# Minibinder mutants against 5-formyltetrahydrofolate cyclo-ligase

The target is 5-formyltetrahydrofolate cyclo-ligase from Bacillota.

Target sequence: MAEAKRLLREKVLSLRAAMNRDERTMYSQKIQGLVTQTPEFLEANTIMLFLNFRDEIETTELTQQVLDLGKRLVLPRCAPKGMLILSQIRDLEKDIEPGRWGIREPKLEGLTRVLPEEIDCIVVPGVAFDRQGNRLGYGGGYYDRLFERVRETTPKIALAFHCQIVESIPVEVYDKKIDALITERGIMRFD

Starting binder sequence: MYFPGFGKEQQKEANRALSEWDELSDKVLKEVKAKFPGLSHADFVFLFVYFQSNKDKIEAYLASQ

Predicted complex (target, then binder):
């Protein structure tokens, strides 16, 4: 199981890294636009996003748009044992800092903690996704643990490039599925 | 854990650092739970990260006493 996941991560991340910068930006803008048109986003008041790292889908414009719409923006900060500290963000310039490995994250000074059950919609990153709604993360278990703490009804919307879709992801019995995947080619919903 | 863009040695070093972080957190949690059994896990995690990030300030203050 772990070896298969490792090999799949390496393969898909190589494909994503091969995408040039202009393509990544153009696709990221399309994906972010599609997110804002979903009922899950439109109806949510408290929305958890992520800030892109390296060659991930770019999300900075979407995070600012959540603030501009008067919604409550939540971003995560990594903690030990695969835990996430969730913080409301009011100002992307003032409330964010570079993290330990270059992942932008909420500052601890003045942090406004958010409980997982307060989140109305989670926008989720990942390495690979299949057509059954399975997600392969980076291996730290951060989002898998978060999914256990949110309300069962909280929508989980993944953002990815089309090249990150694979035929099958090795899964455990207890792994939680995502509800939708948005790529530059459209929206896939899973039941 | 996989860190995008890290070379093989950087991956090993980062994962060692994560393991050490987790181990320290577990040691501290055992001590804290024994003395403060009502403290939630979420509160412990936040406090651990907060105090770790402020370690240098705390040490400087103590050295000035």
């Amino acid at each position: 199981m772990a070896e298969a996941k490792r090999l799949l991560r390496e393969k898909v991340l190589s494909l994503r890294a091969a995408m040039n910068r202009d393509e990544r930006t153009m696709y990221s803008q399309k994906i972010q636009g599609l997110v804002t048109q979903t009922p899950e986003f439109l109806e949510a008041n408290t929305i958890m996003l992520f800030l892109n790292f390296r060659d991930e889908i770019e999300t900075t414009e979407l995070t600012q748009q959540v603030l501009d719409l008067g919604k409550r923006l939540v971003l995560p900060r990594c903690a030990p044992k695969g835990m996430l500290i969730l913080s409301q963000i009011r100002d992307l310039e003032k409330d964010i800092e570079p993290g330990r490995w270059g992942i932008r994250e909420p500052k601890l000074e003045g942090l406004t903690r958010v409980l997982p059950e307060e989140i109305d919609c989670i926008v989720v990153p990942g390495v690979a996704f299949d057509r059954q709604g399975n997600r392969l993360g980076y291996g730290g278990g951060y989002y898998d643990r978060l999914f256990e703490r949110v309300r069962e009804t909280t929508p989980k919307i993944a953002l990815a490039f089309h090249c990150q879709i694979v035929e099958s992801i090795p899964v455990e019995v207890y792994d939680k599925k995502i509800d939708a995947l948005i790529t530059e080619r459209g929206i896939m919903r899973f039941d | 854990m996989y860190f995008p863009g890290f070379g093989k040695e950087q991956q090993k070093e980062a994962n060692r650092a994560l393991s050490e972080w987790d181990e320290l957190s577990d040691k501290v949690l055992k001590e804290v739970k024994a003395k403060f059994p009502g403290l939630s896990h979420a509160d412990f995690v936040f406090l651990f990260v907060y105090f770790q990030s402020n370690k240098d300030k705390i040490e400087a203050y103590l050295a000035s006493q």

Every structure and outcome here reflects a computer's prediction of the interface, and none comes from a laboratory measurement.

## 1. M1->L + D43->Q

What is the verdict on M1->L + D43->Q in the binder? Predicted to be strongly detrimental.

In the starting design, binder M1 rests against target Y138, G139, G140 and Y142, while D43, in the binder's second helix, forms a salt bridge with target R113. Leucine is branched and shorter than methionine, and glutamine lacks aspartate's charge. The mutant has no reliable pose, and either substitution could be responsible. The starting sequence remains the working design.

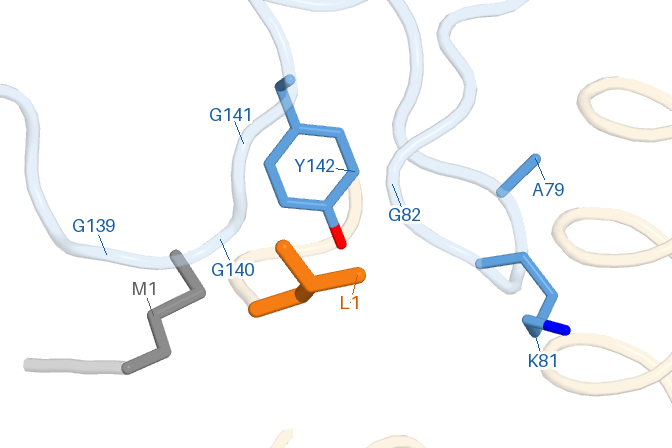
M1->L, overlaid on the earlier pose near target G139, G140 and Y142, with the old side chain gray, the new one orange and target residues blue. These views use one predicted model apiece and draw its polar contacts as dashes; the description keeps to bonds found in a majority of the models.

## 2. Y2->I

Does Y2->I improve, impair or maintain predicted binding? It likely improves it.

Y2, in the binder's N-terminal loop, touches target L13 and makes a backbone-to-backbone hydrogen bond with target Y138. Isoleucine keeps both and adds packing against target R9 and Y138, suggesting that a compact aliphatic group fits here better than a phenol ring. Nearby, the backbone of binder G5 gains a hydrogen bond to target R54, and binder F6 reaches target F53. This mutant becomes the working design.

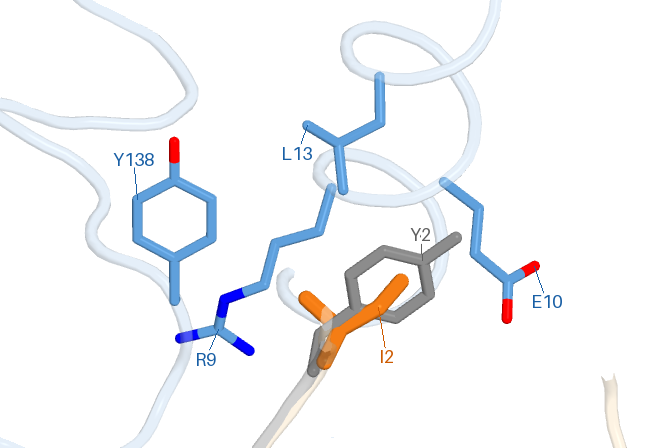
Y2->I beside target R9, E10, L13 and Y138.

## 3. D22->S

Is D22->S bad news for binding? Yes, predicted binding suffers badly.

D22, in the binder's first helix, lies against target K81 and hydrogen-bonds to its backbone. With serine, no dependable pose emerges. The shorter, uncharged side chain may fail to reach that backbone, and it offers no charge to complement the lysine. D22 stays.

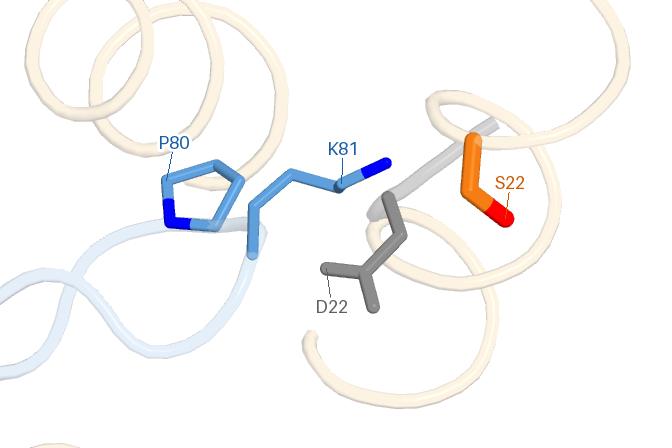
D22->S, overlaid on the earlier pose near target P80 and K81.

## 4. F46->E

Can F46->E be regarded as beneficial for engaging the target? No, it is predicted to be detrimental.

F46, in the binder's second helix, covers target I85, L111 and R113. Glutamate forms a salt bridge with R113 but gives up that packing. Binder F6 also loses target F53, and binder V45 loses target M83. The new charge pair apparently cannot repay the lost hydrophobic surface, so the substitution is dropped.

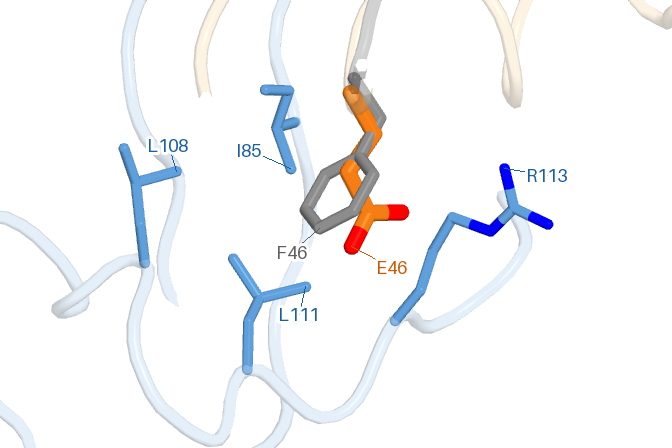
F46->E among target I85, L108, L111 and R113.

## 5. L39->V + F46->Y

How does predicted affinity change with L39->V + F46->Y? It holds about steady.

Binder position 39 lies in a loop and makes no lasting target contact as leucine or valine. Y46 meets target I85, L111 and R113 just as phenylalanine does, consistent with the shared ring doing the work. The working design is unchanged.

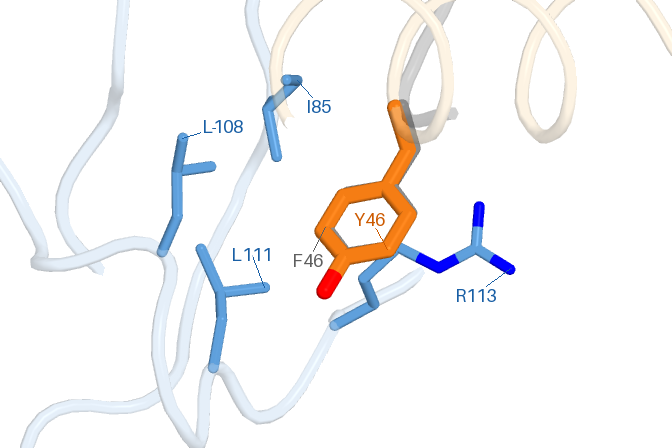
F46->Y, from the mutant with L39->V, beside target I85, L108, L111 and R113.

## 6. D22->S + F46->Y

What is the verdict on D22->S + F46->Y? Strongly detrimental, by prediction.

The pose becomes uncertain, so neither the hold of binder position 22 on target K81 nor the packing of position 46 can be traced. D22->S alone has the same effect in mutant 3, making it the probable cause, and tyrosine provides no rescue. Neither substitution is kept.

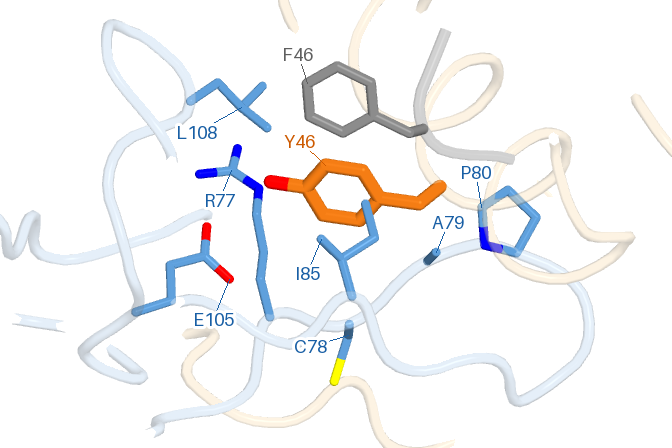
F46->Y, from the mutant with D22->S, overlaid on the earlier pose near target A79, P80, I85 and L108.

## 7. F46->Y

Would F46->Y alone improve, impair or maintain predicted binding? It likely maintains it.

The ring still lies against target I85, L111 and R113, and the added hydroxyl brings no evident new interaction. Read alongside glutamate, this suggests that the site values a broad aromatic surface and tolerates a polar tip. The working design retains F46.

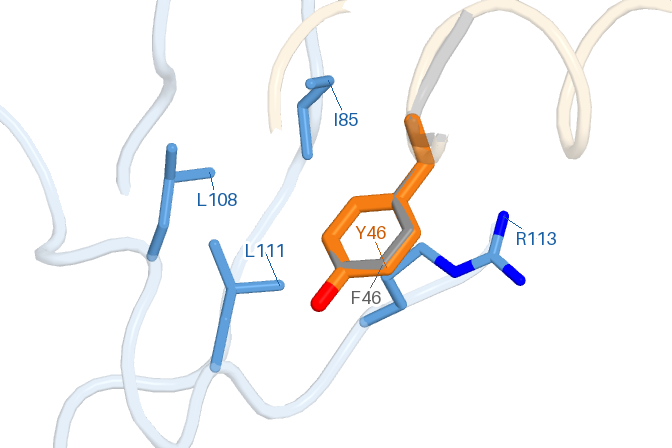
F46->Y alone, beside target I85, L108, L111 and R113.

## 8. F6->L

Does F6->L spell trouble for binding? Yes, predicted binding drops sharply.

F6, in the binder's N-terminal loop, contacts target F53, R54 and W101. Aromatic and arginine side chains are good partners for a flat ring. Leucine is hydrophobic but smaller and not planar, and the mutant cannot be placed with confidence. Hydrophobicity alone seems insufficient, and F6 stays.

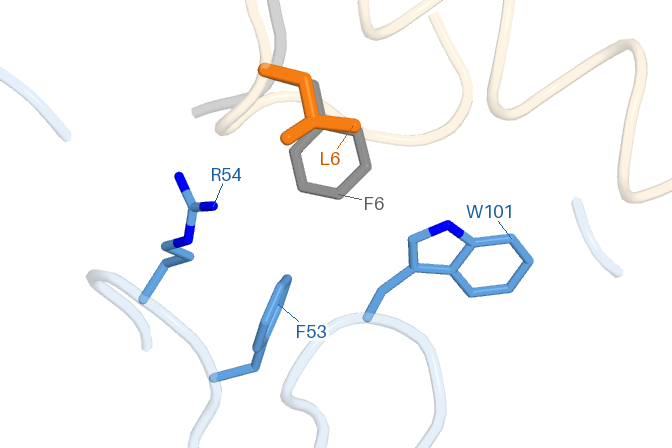
F6->L, overlaid on the earlier pose near target F53, R54 and W101.

## 9. M1->Q + F48->Y

Can M1->Q + F48->Y be considered helpful for engaging the target? No, it is predicted to be very harmful.

Glutamine puts a polar amide where binder M1 meets target Y138 through G140 and Y142. Tyrosine adds a hydroxyl to F48, which sits against target P80 from the binder's second helix. No reliable pose results, and both are discarded. This mutant and mutant 1 hint that M1 matters, but neither changes it alone.

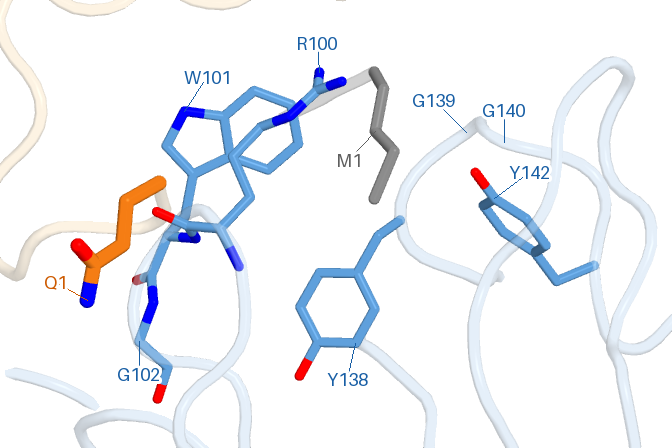
M1->Q, overlaid on the earlier pose near target W101, Y138, G139, G140 and Y142.

## 10. H41->F

What happens to predicted affinity with H41->F? It stays about the same.

H41, in the binder's second helix, only grazes target M83. Phenylalanine lies against both K81 and M83 of the target, and binder V49 picks up target P80. The extra contacts bring no clear gain, for reasons they do not reveal. The working design keeps H41.

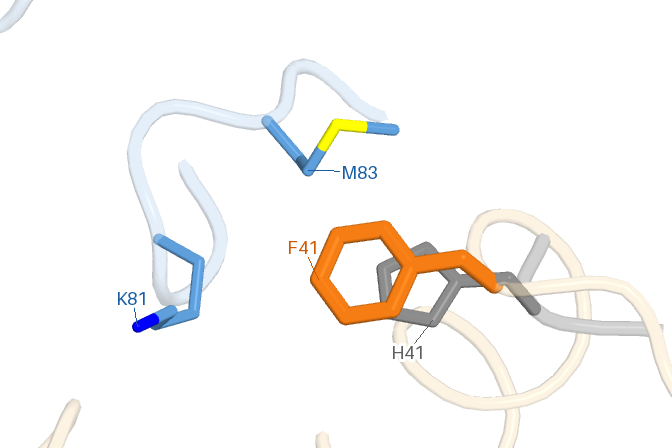
H41->F next to target K81 and M83.

## 11. F3->Q

What is the verdict on F3->Q? Severely detrimental in the prediction.

Binder F3 leans on target W101, as does F6 in the same loop. With glutamine, the binder has no trustworthy placement. A flexible polar side chain is probably a poor replacement for a ring against tryptophan's broad face. F3 stays.

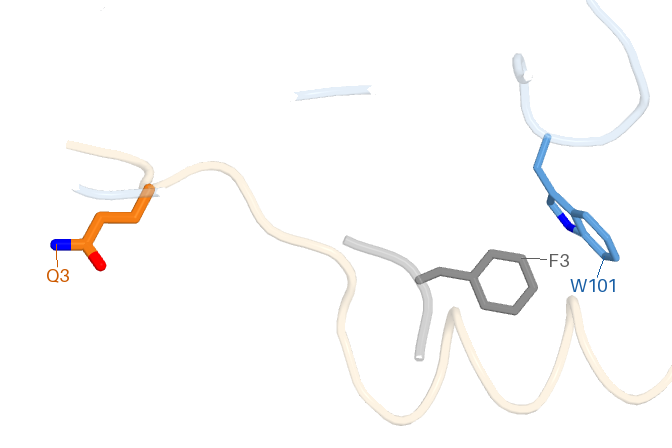
F3->Q, overlaid on the earlier pose near target W101.

## 12. F46->Y + S53->G

Should F46->Y + S53->G improve, impair or maintain predicted binding? It likely improves it.

Y46 preserves the packing on target I85, L111 and R113. Binder S53, in the loop after the second helix, only brushes target R77 and L108, and glycine there makes no lasting contact. Its neighbors shift, however: binder Y50 gains target L111, and binder Q52 gains target L108 as V49 lets go of it.

Since F46->Y alone is neutral, the gain points to S53->G, by itself or together with tyrosine. Glycine's backbone freedom may let the end of the helix settle against the target. Both substitutions enter the working design.

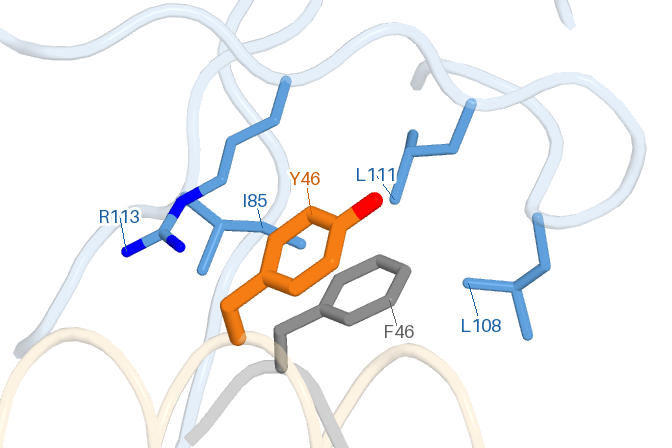
F46->Y, from the mutant with S53->G, beside target I85, L108, L111 and R113.

## 13. F48->L

Is F48->L bad news for binding? Yes, binding is predicted to suffer greatly.

Binder F48 sits against target P80, a ring-on-proline pairing common in proteins, whereas leucine hardly reaches it. Binder V49 regains target L108, but the backbone hydrogen bond from binder A42 to target R113 disappears, as do the new contacts of Y50 and Q52. The ring may help position the whole second helix. F48 stays.

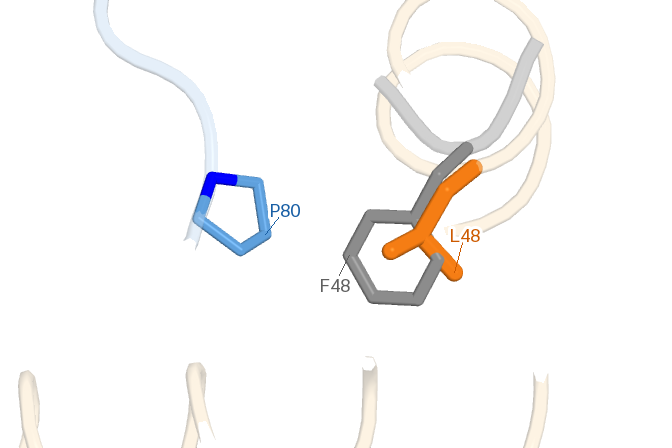
F48->L beside target P80.

## 14. V49->L

Can V49->L be regarded as good for engaging the target? No, it is predicted to be highly detrimental.

V49, in the binder's second helix, fits against target A79 and I85. Leucine keeps both and adds target L108. Earlier in the helix, though, A42 loses its hydrogen bond to target R113, V45 loses target M83, and Y46 loses target I85. The larger side chain plausibly props the helix away from the surface, so V49 is retained.

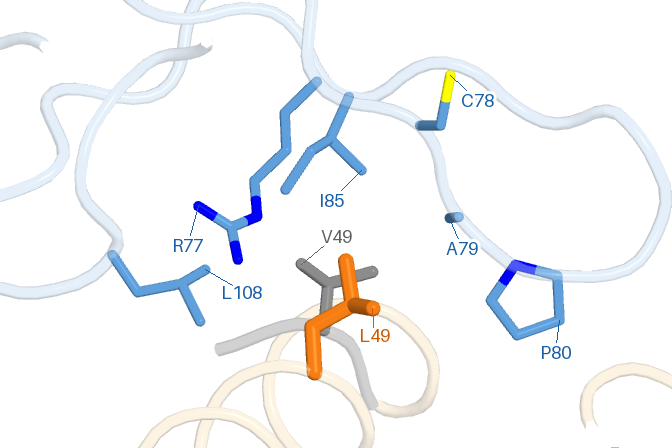
V49->L among target A79, P80, I85 and L108.

## 15. D26->Q + Q52->Y

How does predicted affinity respond to D26->Q + Q52->Y? It falls steeply.

D26, in the binder's first helix, lies against target K81 and forms a salt bridge that neutral glutamine cannot make. Tyrosine introduces a bulky ring where binder Q52 touches target L108. The pose is unreliable, and lost charge, added bulk or both could explain it. Neither substitution is kept.

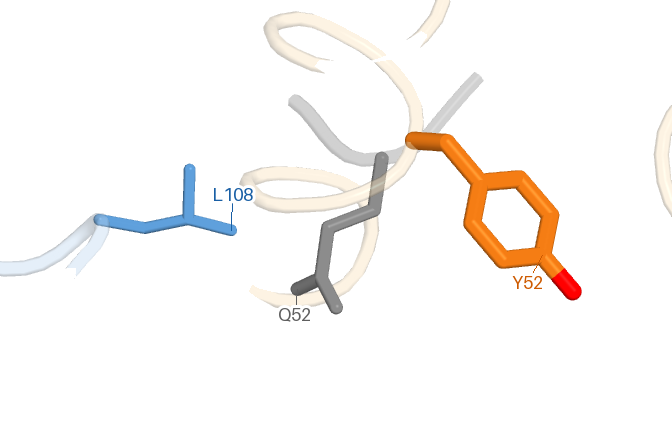
Q52->Y, overlaid on the earlier pose near target L108.

## 16. A42->Q + V49->M

What is the verdict on A42->Q + V49->M? Predicted to be strongly detrimental.

Binder A42 bonds to target R113 through its backbone, which glutamine could also do if its side chain has room. Methionine lengthens the residue facing target A79 and I85. No credible pose emerges. Crowding at position 49 would agree with the leucine result, but A42->Q may contribute too. The working design stands.

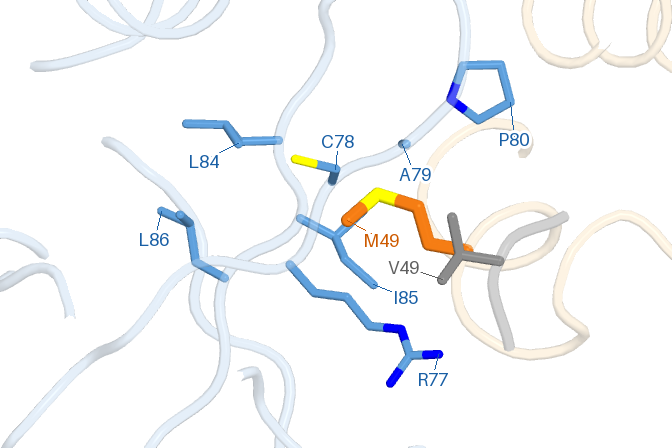
V49->M, overlaid on the earlier pose near target C78, A79, P80 and I85.

## 17. D26->W + Q52->F

Does D26->W + Q52->F improve, impair or maintain predicted binding? It likely impairs it severely.

Tryptophan removes the binder's salt bridge to target K81, and phenylalanine puts a ring in place of the glutamine touching target L108. The binder again lacks a dependable pose. As in mutant 15, charge is lost at position 26 and bulk added at position 52, so the two effects cannot be separated. Both substitutions are dropped.

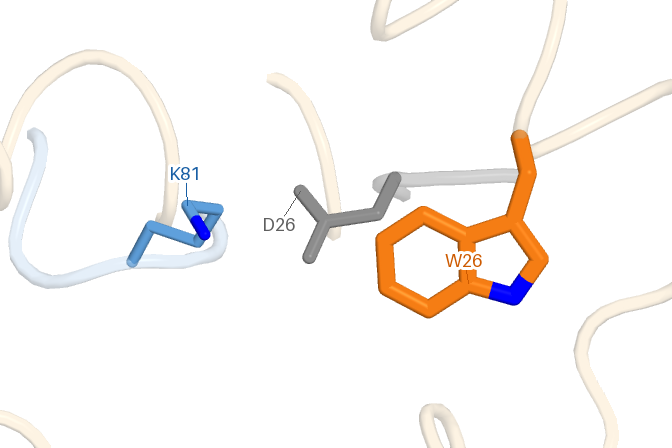
D26->W, overlaid on the earlier pose near target K81.

## What this target wants from a binder

The best design is mutant 12, carrying Y2->I + F46->Y + S53->G. It has a confidently modelled interface and is predicted to bind far better than the start.

Final binder sequence: MIFPGFGKEQQKEANRALSEWDELSDKVLKEVKAKFPGLSHADFVYLFVYFQGNKDKIEAYLASQ

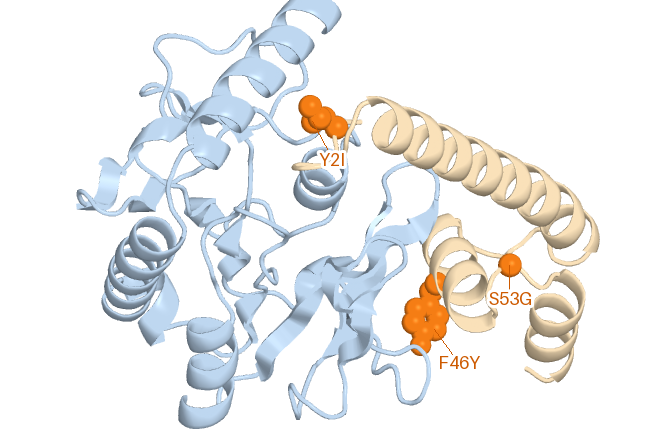
The whole final complex, with the target pale blue, the binder pale orange and the side chains that differ from the start shown as orange spheres.

In the binder's N-terminal loop, the predictions favor isoleucine over tyrosine at position 2, against target R9, L13 and Y138, and aromatic rings at positions 3 and 6, around target W101. M1 is reasonable to keep, though it is never changed alone.

In the first helix, they favor D22 at the backbone of target K81. The salt bridges from binder D26 to target K81 and from binder D43 to target R113 also look worth preserving, with the caveat that neither is tested separately.

In the second helix, they favor phenylalanine or tyrosine at position 46 over target I85, L111 and R113, phenylalanine at 48 against target P80, and a small valine at 49 against target A79 and I85. Just beyond the helix, glycine at 53 is favored, at least alongside Y46.

The predictions argue against swapping these aromatic rings for aliphatic, amide or acidic side chains, shortening D22 to serine, or enlarging V49. An added contact is a poor trade when it loosens the contacts around it.